The target was an N-acetyltransferase from Bacillota, possibly a single domain of it.

Target sequence: MQIIKLREHKEKLEQAANWFHQKWEIPLSAYQESMEACLQGSETIPQWYMMIHESEIIGGLGIIENDFHNRKDLSPNICALYVEKEFRSQGIAEKLLQEACDDMKMQGVHRLYLVTDHTHLYERYGWEFIGFVQAEDEDEMLRMYSYQI

Starting minibinder: SLARLRLSPEMLRALLRMMVRDRDEFDDDDALDTFGSSPGGASSSSRRRRRERSFNRRRRRRIRRYLRRRLRRALAANGMSEEELVEELLRRFR

This is the structural model for those sequences.
Amino acid sequence: MQIIKLREHKEKLEQAANWFHQKWEIPLSAYQESMEACLQGSETIPQWYMMIHESEIIGGLGIIENDFHNRKDLSPNICALYVEKEFRSQGIAEKLLQEACDDMKMQGVHRLYLVTDHTHLYERYGWEFIGFVQAEDEDEMLRMYSYQI
Amino acid sequence: SLARLRLSPEMLRALLRMMVRDRDEFDDDDALDTFGSSPGGASSSSRRRRRERSFNRRRRRRIRRYLRRRLRRALAANGMSEEELVEELLRRFR
């Protein structure tokens, strides 16, 4: 098993875009556009990470500017964290989060954010709850977490 | 015309699905279906089903938010209101 960064593996773009599309069902073109921007290489974000096992993607996440909430100043954001059911409870989510943090630290980013409906999950990974933010174009409030790199 | 929006066929289909789904579901159907939640002392399969419903709810909300943002940007770029788009889509797909 190994984590790869899309920016270093341009040949993986279509496989990754399809995988995230299948898991999250946001239109395939949205993932392709973000991943093409990642491959342009001049910006720290977006960036995409995949855990590879026997040539298959078994988990992944992305880092984007804003994950659909009203706090544009709380950036960049972790998004789309998913681990295949058969591979859960093996620390893969934690490894993916750590890889994203390490990669961003090398790029000069010192704080990451995420929004979630989960309670008590991200605290276990060392993330701090910092309050609620409003979901974009909705009345729903989301829990916002932060991690100092 | 819808061509003025420069939206892919995939995006137009996604917008149509969102509009049909908003009319049919009218929010929080998952909350009404929680009677199947675990009795006290829940089994591992019961906890798994609850986690799946929570994930599905988060996924649907993300899709809706993405589509709303994309729609808003496209409408603004073309000087079109959401009401105008709704009328155009209904005219096209009846």

All structures and binding effects described here are computed predictions, not experimental measurements.

The first step, M11T+A14M in binder helix 1, was predicted to improve binding greatly. T11 kept the packing that M11 had made on target P27, while M14 settled against the same proline, which A14 had only grazed. The longer side chain probably covered more of the nonpolar ring, though this step could not separate the two edits. Both were carried forward.

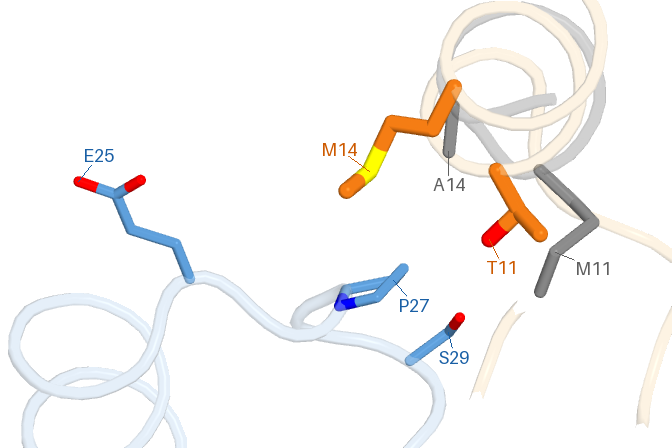
M11T+A14M near target E25, P27 and S29, with old side chains gray, new ones orange and target residues blue. Only one of the repeated predictions is pictured each time, with dashes for its possible hydrogen bonds; some don't hold up in repeat predictions, and the text doesn't count them.

F55Q, in binder helix 2, ranked far worse and was dropped. F55 had rested against target W24 and Y82, whereas the variant could not be placed reliably on the target. A flexible, polar amide was presumably a poor substitute for a phenyl ring beside two aromatic residues.

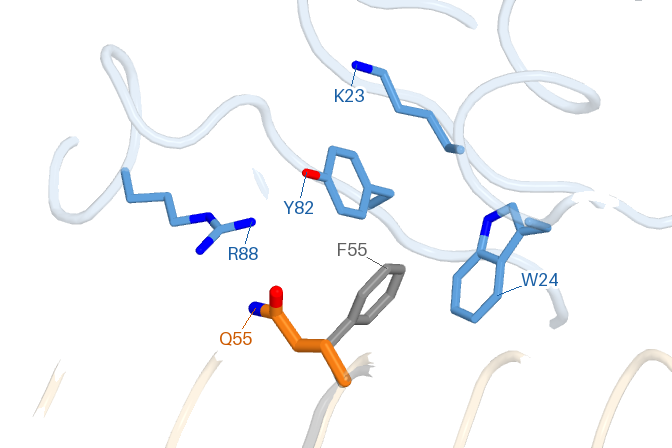
F55Q overlaid on the earlier pose, with target K23, W24, Y82 and R88.

R62M+Y66D, also in helix 2, was predicted to be very damaging and was discarded. Binder R62 had packed on target W24 and formed a salt bridge with D67, and binder Y66 had covered target I26, P27, A30 and F68. No dependable complex emerged. Losing the salt bridge or putting a carboxylate on that hydrophobic patch could each have been responsible.

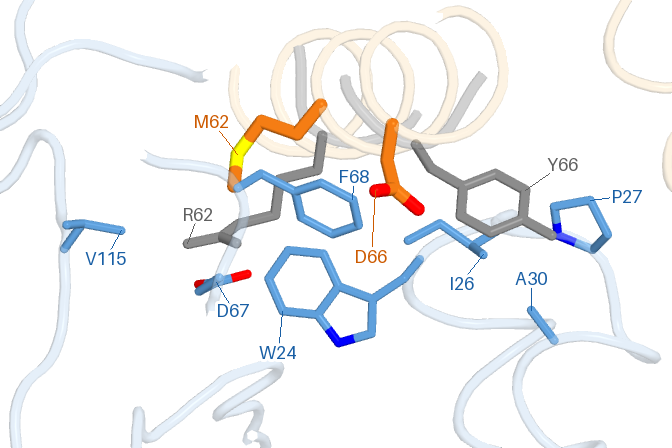
R62M+Y66D overlaid on the earlier pose, with target W24, I26, P27, A30, D67 and F68.

With R62Y+I63Y, predicted affinity fell sharply, and neither edit was kept. The binder's placement became uncertain. Tyrosine could not replace the charge pairing of binder R62 with target D67, and a second ring may have crowded the spot where I63 had touched target E25.

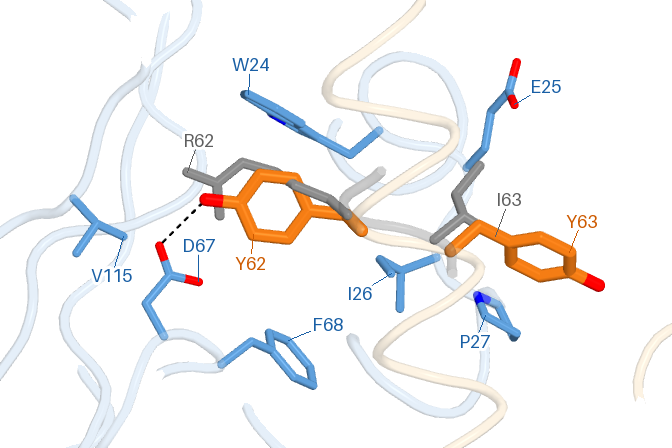
R62Y+I63Y with target W24, E25, I26 and D67.

R69T, further along helix 2, ranked worse and was set aside. Binder R69 had packed on target F68, hydrogen-bonded to N66 and formed a salt bridge with E136. T69 retained only the F68 contact, suggesting that it was too short to reach the polar partners. Binder R65 also lost salt bridges to target E138 and E140.

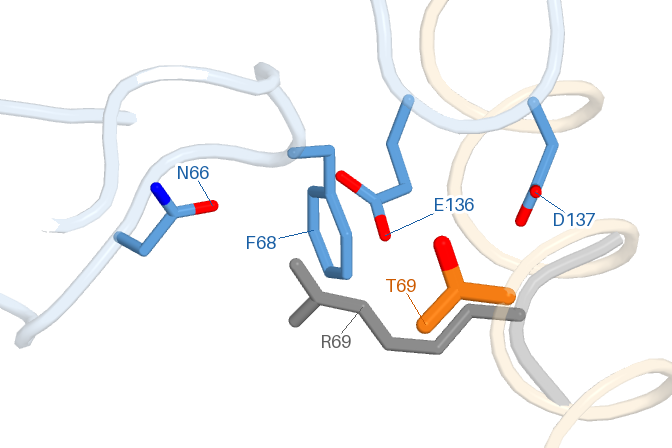
R69T with target N66, F68, E136 and D137.

R58E, in helix 2, was favored by the calculation and joined the best design so far. Binder R58 had lain against target D117, whereas E58 packed on W24. Binder R62 also gained a hydrogen bond to the backbone of target V115, although R65 lost its salt bridge to E138. Charge pairing did not explain the gain, since the new acid sat near an acidic target loop; better local packing may have contributed.

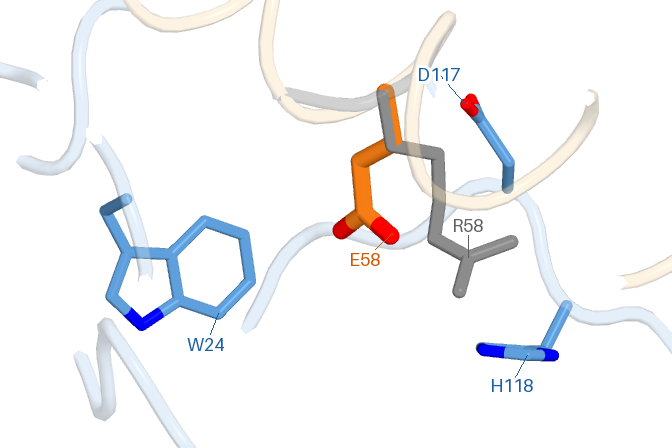
R58E with target W24, D117 and H118.

F55W+R69Q was predicted to impair binding severely and was not retained. The variant had no reliable binding mode. The indole may have been too large for the place beside target W24 and Y82, while glutamine lacked the charge that binder R69 had offered target E136. Their shares of the loss remained unknown.

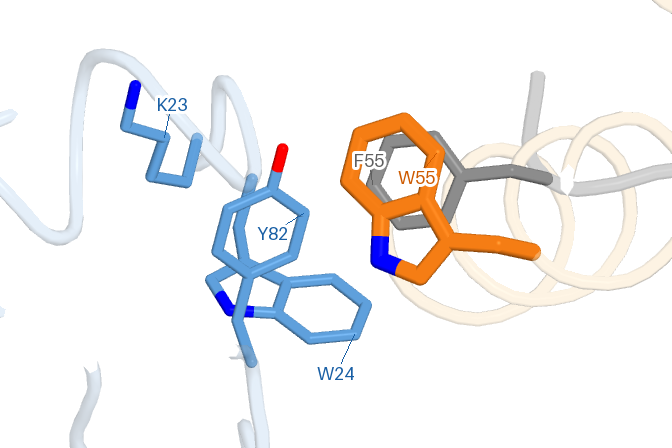
F55W, from F55W+R69Q, with target K23, W24 and Y82.

F55Q, tried again with E58 now in the binder, ranked far worse than the best design so far and was dropped. Q55 gave up the packing on target W24 and Y82 and only brushed R88. The same result in two backgrounds supported a need for the phenyl ring.

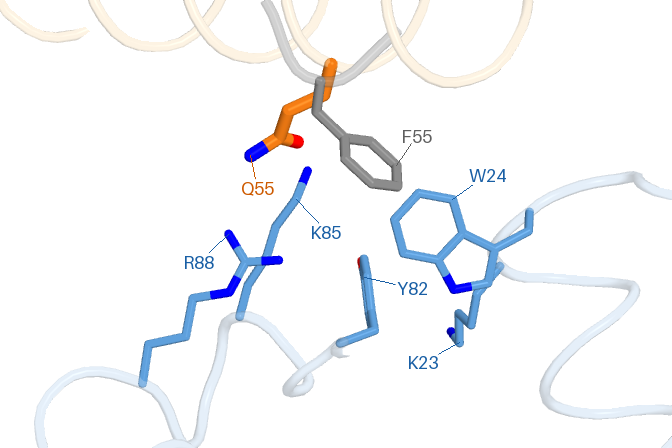
F55Q with target W24, Y82, K85 and R88.

E10R+R61H, one edit in each of helices 1 and 2, was strongly disfavored by the calculation and left behind. Binder E10 had packed on target P27 and hydrogen-bonded to the L28 backbone, while binder R61 had formed salt bridges with target D117 and E140. The variant's position was unresolved. Arginine cannot accept a hydrogen bond as glutamate does, and histidine is shorter than arginine and mostly neutral, so either edit could have mattered.

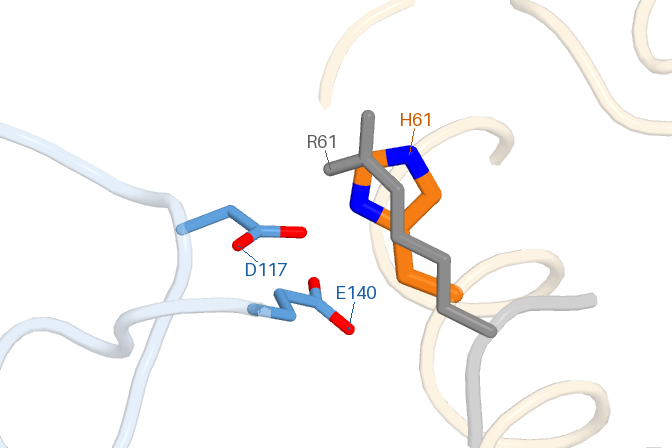
R61H, from E10R+R61H, with target D117 and E140.

The reversion M14A ranked worse, so methionine stayed. A14 made no consistent contact with the target, and binder T11 also lost its packing on target P27. This isolated a contribution from M14, which apparently helped seat helix 1 on the proline.

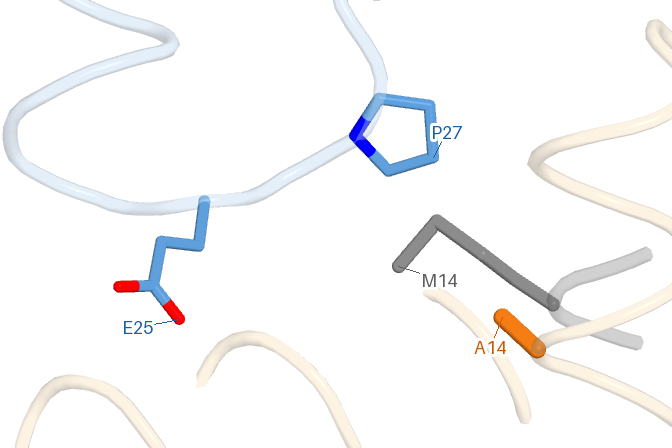
M14A with target E25 and P27.

For M14Y+R65K, predicted affinity dropped steeply, and the pair was rejected. Binder M14 had covered target P27, and binder R65 had packed on target F68, E138 and L142 while forming a salt bridge with E140. No trustworthy complex was obtained. A rigid ring may have fitted the proline poorly, or lysine may have preserved the charge without arginine's reach and flat packing surface.

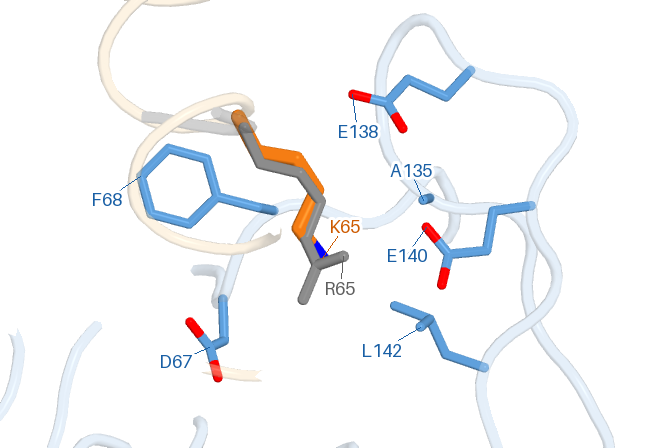
R65K, from M14Y+R65K, with target F68, E138, E140 and L142.

F55Y was predicted to be highly damaging and was not adopted. Y55 still packed on target W24 and Y82 and added a hydrogen bond to the K23 backbone. However, binder R59 lost its own bond to that backbone, T11 left target P27, and R65 lost its salt bridge to target E140. The hydroxyl may have displaced R59 and shifted the binder, but the contacts only partly explained so large a loss.

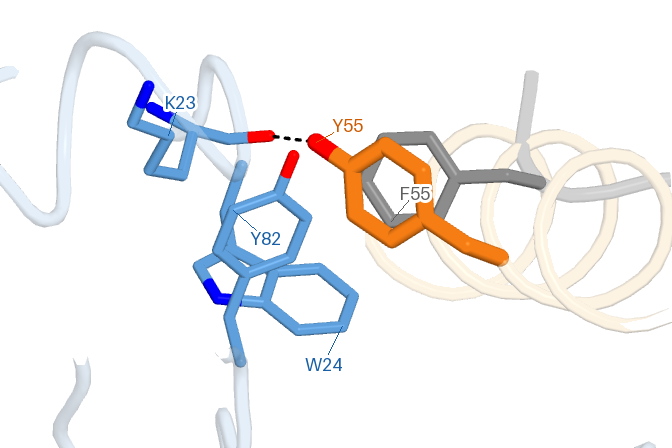
F55Y with target K23, W24 and Y82.

E10V+Y66I ranked far worse and was discarded. The model could not settle on a placement. Valine had no side-chain acceptor for the backbone of target L28, and isoleucine, though hydrophobic, probably could not span target I26, P27, A30 and F68 as binder Y66 had. Neither effect was isolated.

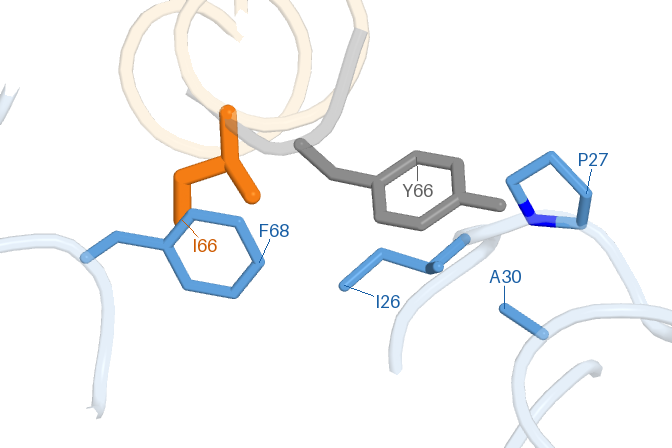
Y66I, from E10V+Y66I, overlaid on the earlier pose with target I26, P27, A30 and F68.

F55M+I63L was predicted to impair binding greatly and was not kept. M55 touched target Y82 but no longer W24, and L63 packed on target I26 instead of E25. Binder R59 lost its salt bridge to target E25, and T11 lost contact with target P27. Preserving hydrophobicity seemed insufficient when side-chain shape changed.

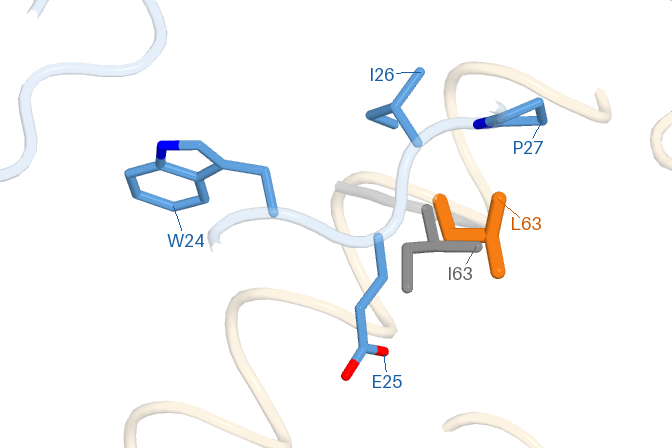
I63L, from F55M+I63L, with target W24, E25, I26 and P27.

S54I+R69H, both in helix 2, was predicted to be advantageous and was carried forward. Binder S54 had made no lasting contact, whereas I54 packed on target D117 and H118. H69 kept the packing on target F68 and held E136 by a hydrogen bond instead of a salt bridge, while losing the bond to N66 and shedding a likely repulsion from K72. Nearby, binder R57 gained a salt bridge to target D117 and E58 a hydrogen bond to T116, although R65 lost its bridge to E140. Either edit, or both, could have produced the gain.

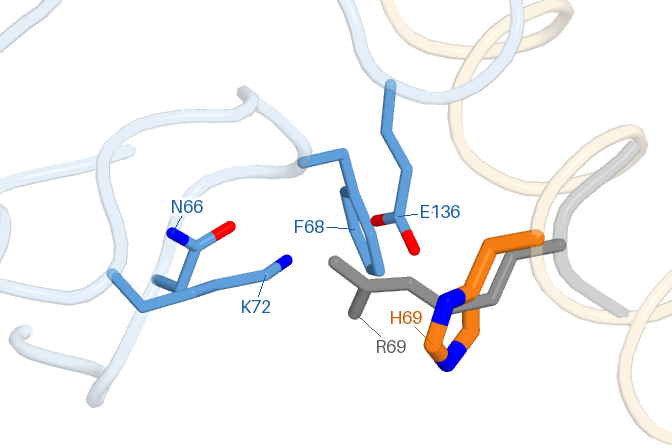
R69H, from S54I+R69H, with target N66, F68, K72 and E136.

E10K was disfavored by the calculation, so glutamate stayed. K10 merely grazed target H21, giving up the P27 packing and the hydrogen bond to the L28 backbone. Binder S8 also lost its bond to target S29. Lysine's inability to accept a backbone hydrogen bond plausibly loosened this end of helix 1.

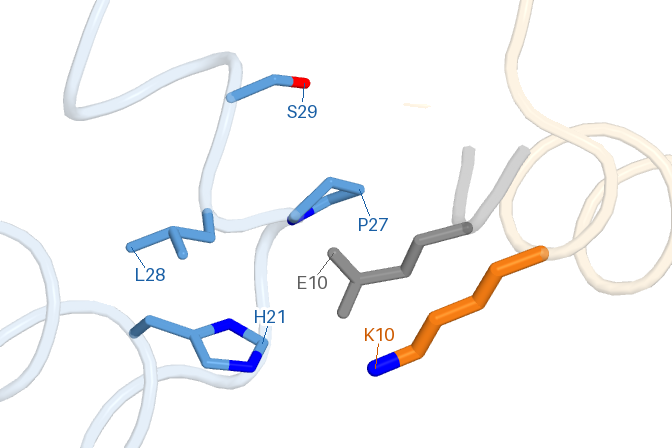
E10K with target H21, P27, L28 and S29.

The best design overall carried M11T+A14M+S54I+R58E+R69H. It ranked far better than the start, and its interface was predicted with confidence.

Final sequence: SLARLRLSPETLRMLLRMMVRDRDEFDDDDALDTFGSSPGGASSSSRRRRRERIFNRERRRRIRRYLRHRLRRALAANGMSEEELVEELLRRFR

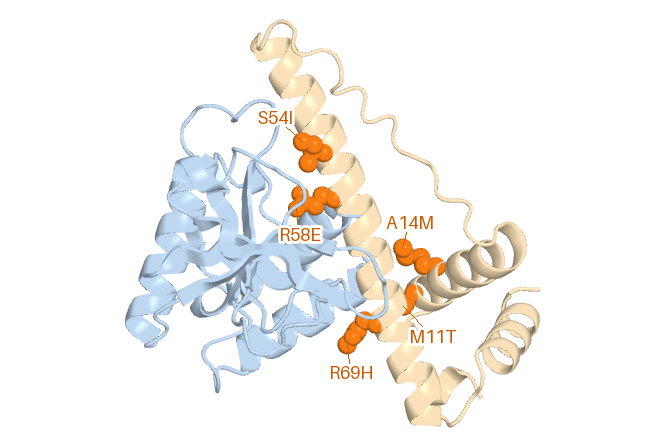
The final complex, with the target pale blue, the binder pale orange and side chains that differ from the start as orange spheres.

For this target, the predictions favored phenylalanine at binder position 55, against target W24 and Y82. In helix 1, they favored glutamate at 10 for the backbone of target L28 and methionine at 14, alongside T11, to cover target P27. Glutamate was preferred over arginine at binder position 58, beside target W24 and T116. Binder I54 on target D117 and H118, and binder H69 between target F68 and E136, were supported only as a pair.

The modelled interface also rested on binder Y66 covering target I26, P27, A30 and F68, and on arginines meeting target acids: R59 with E25, R57 and R61 with D117, and R62 and R65 with D67. None of these was edited alone, so their individual importance was less certain. The calculations argued against a positive charge at binder position 10, short side chains at 14 or 69, and replacing F55, even with tyrosine.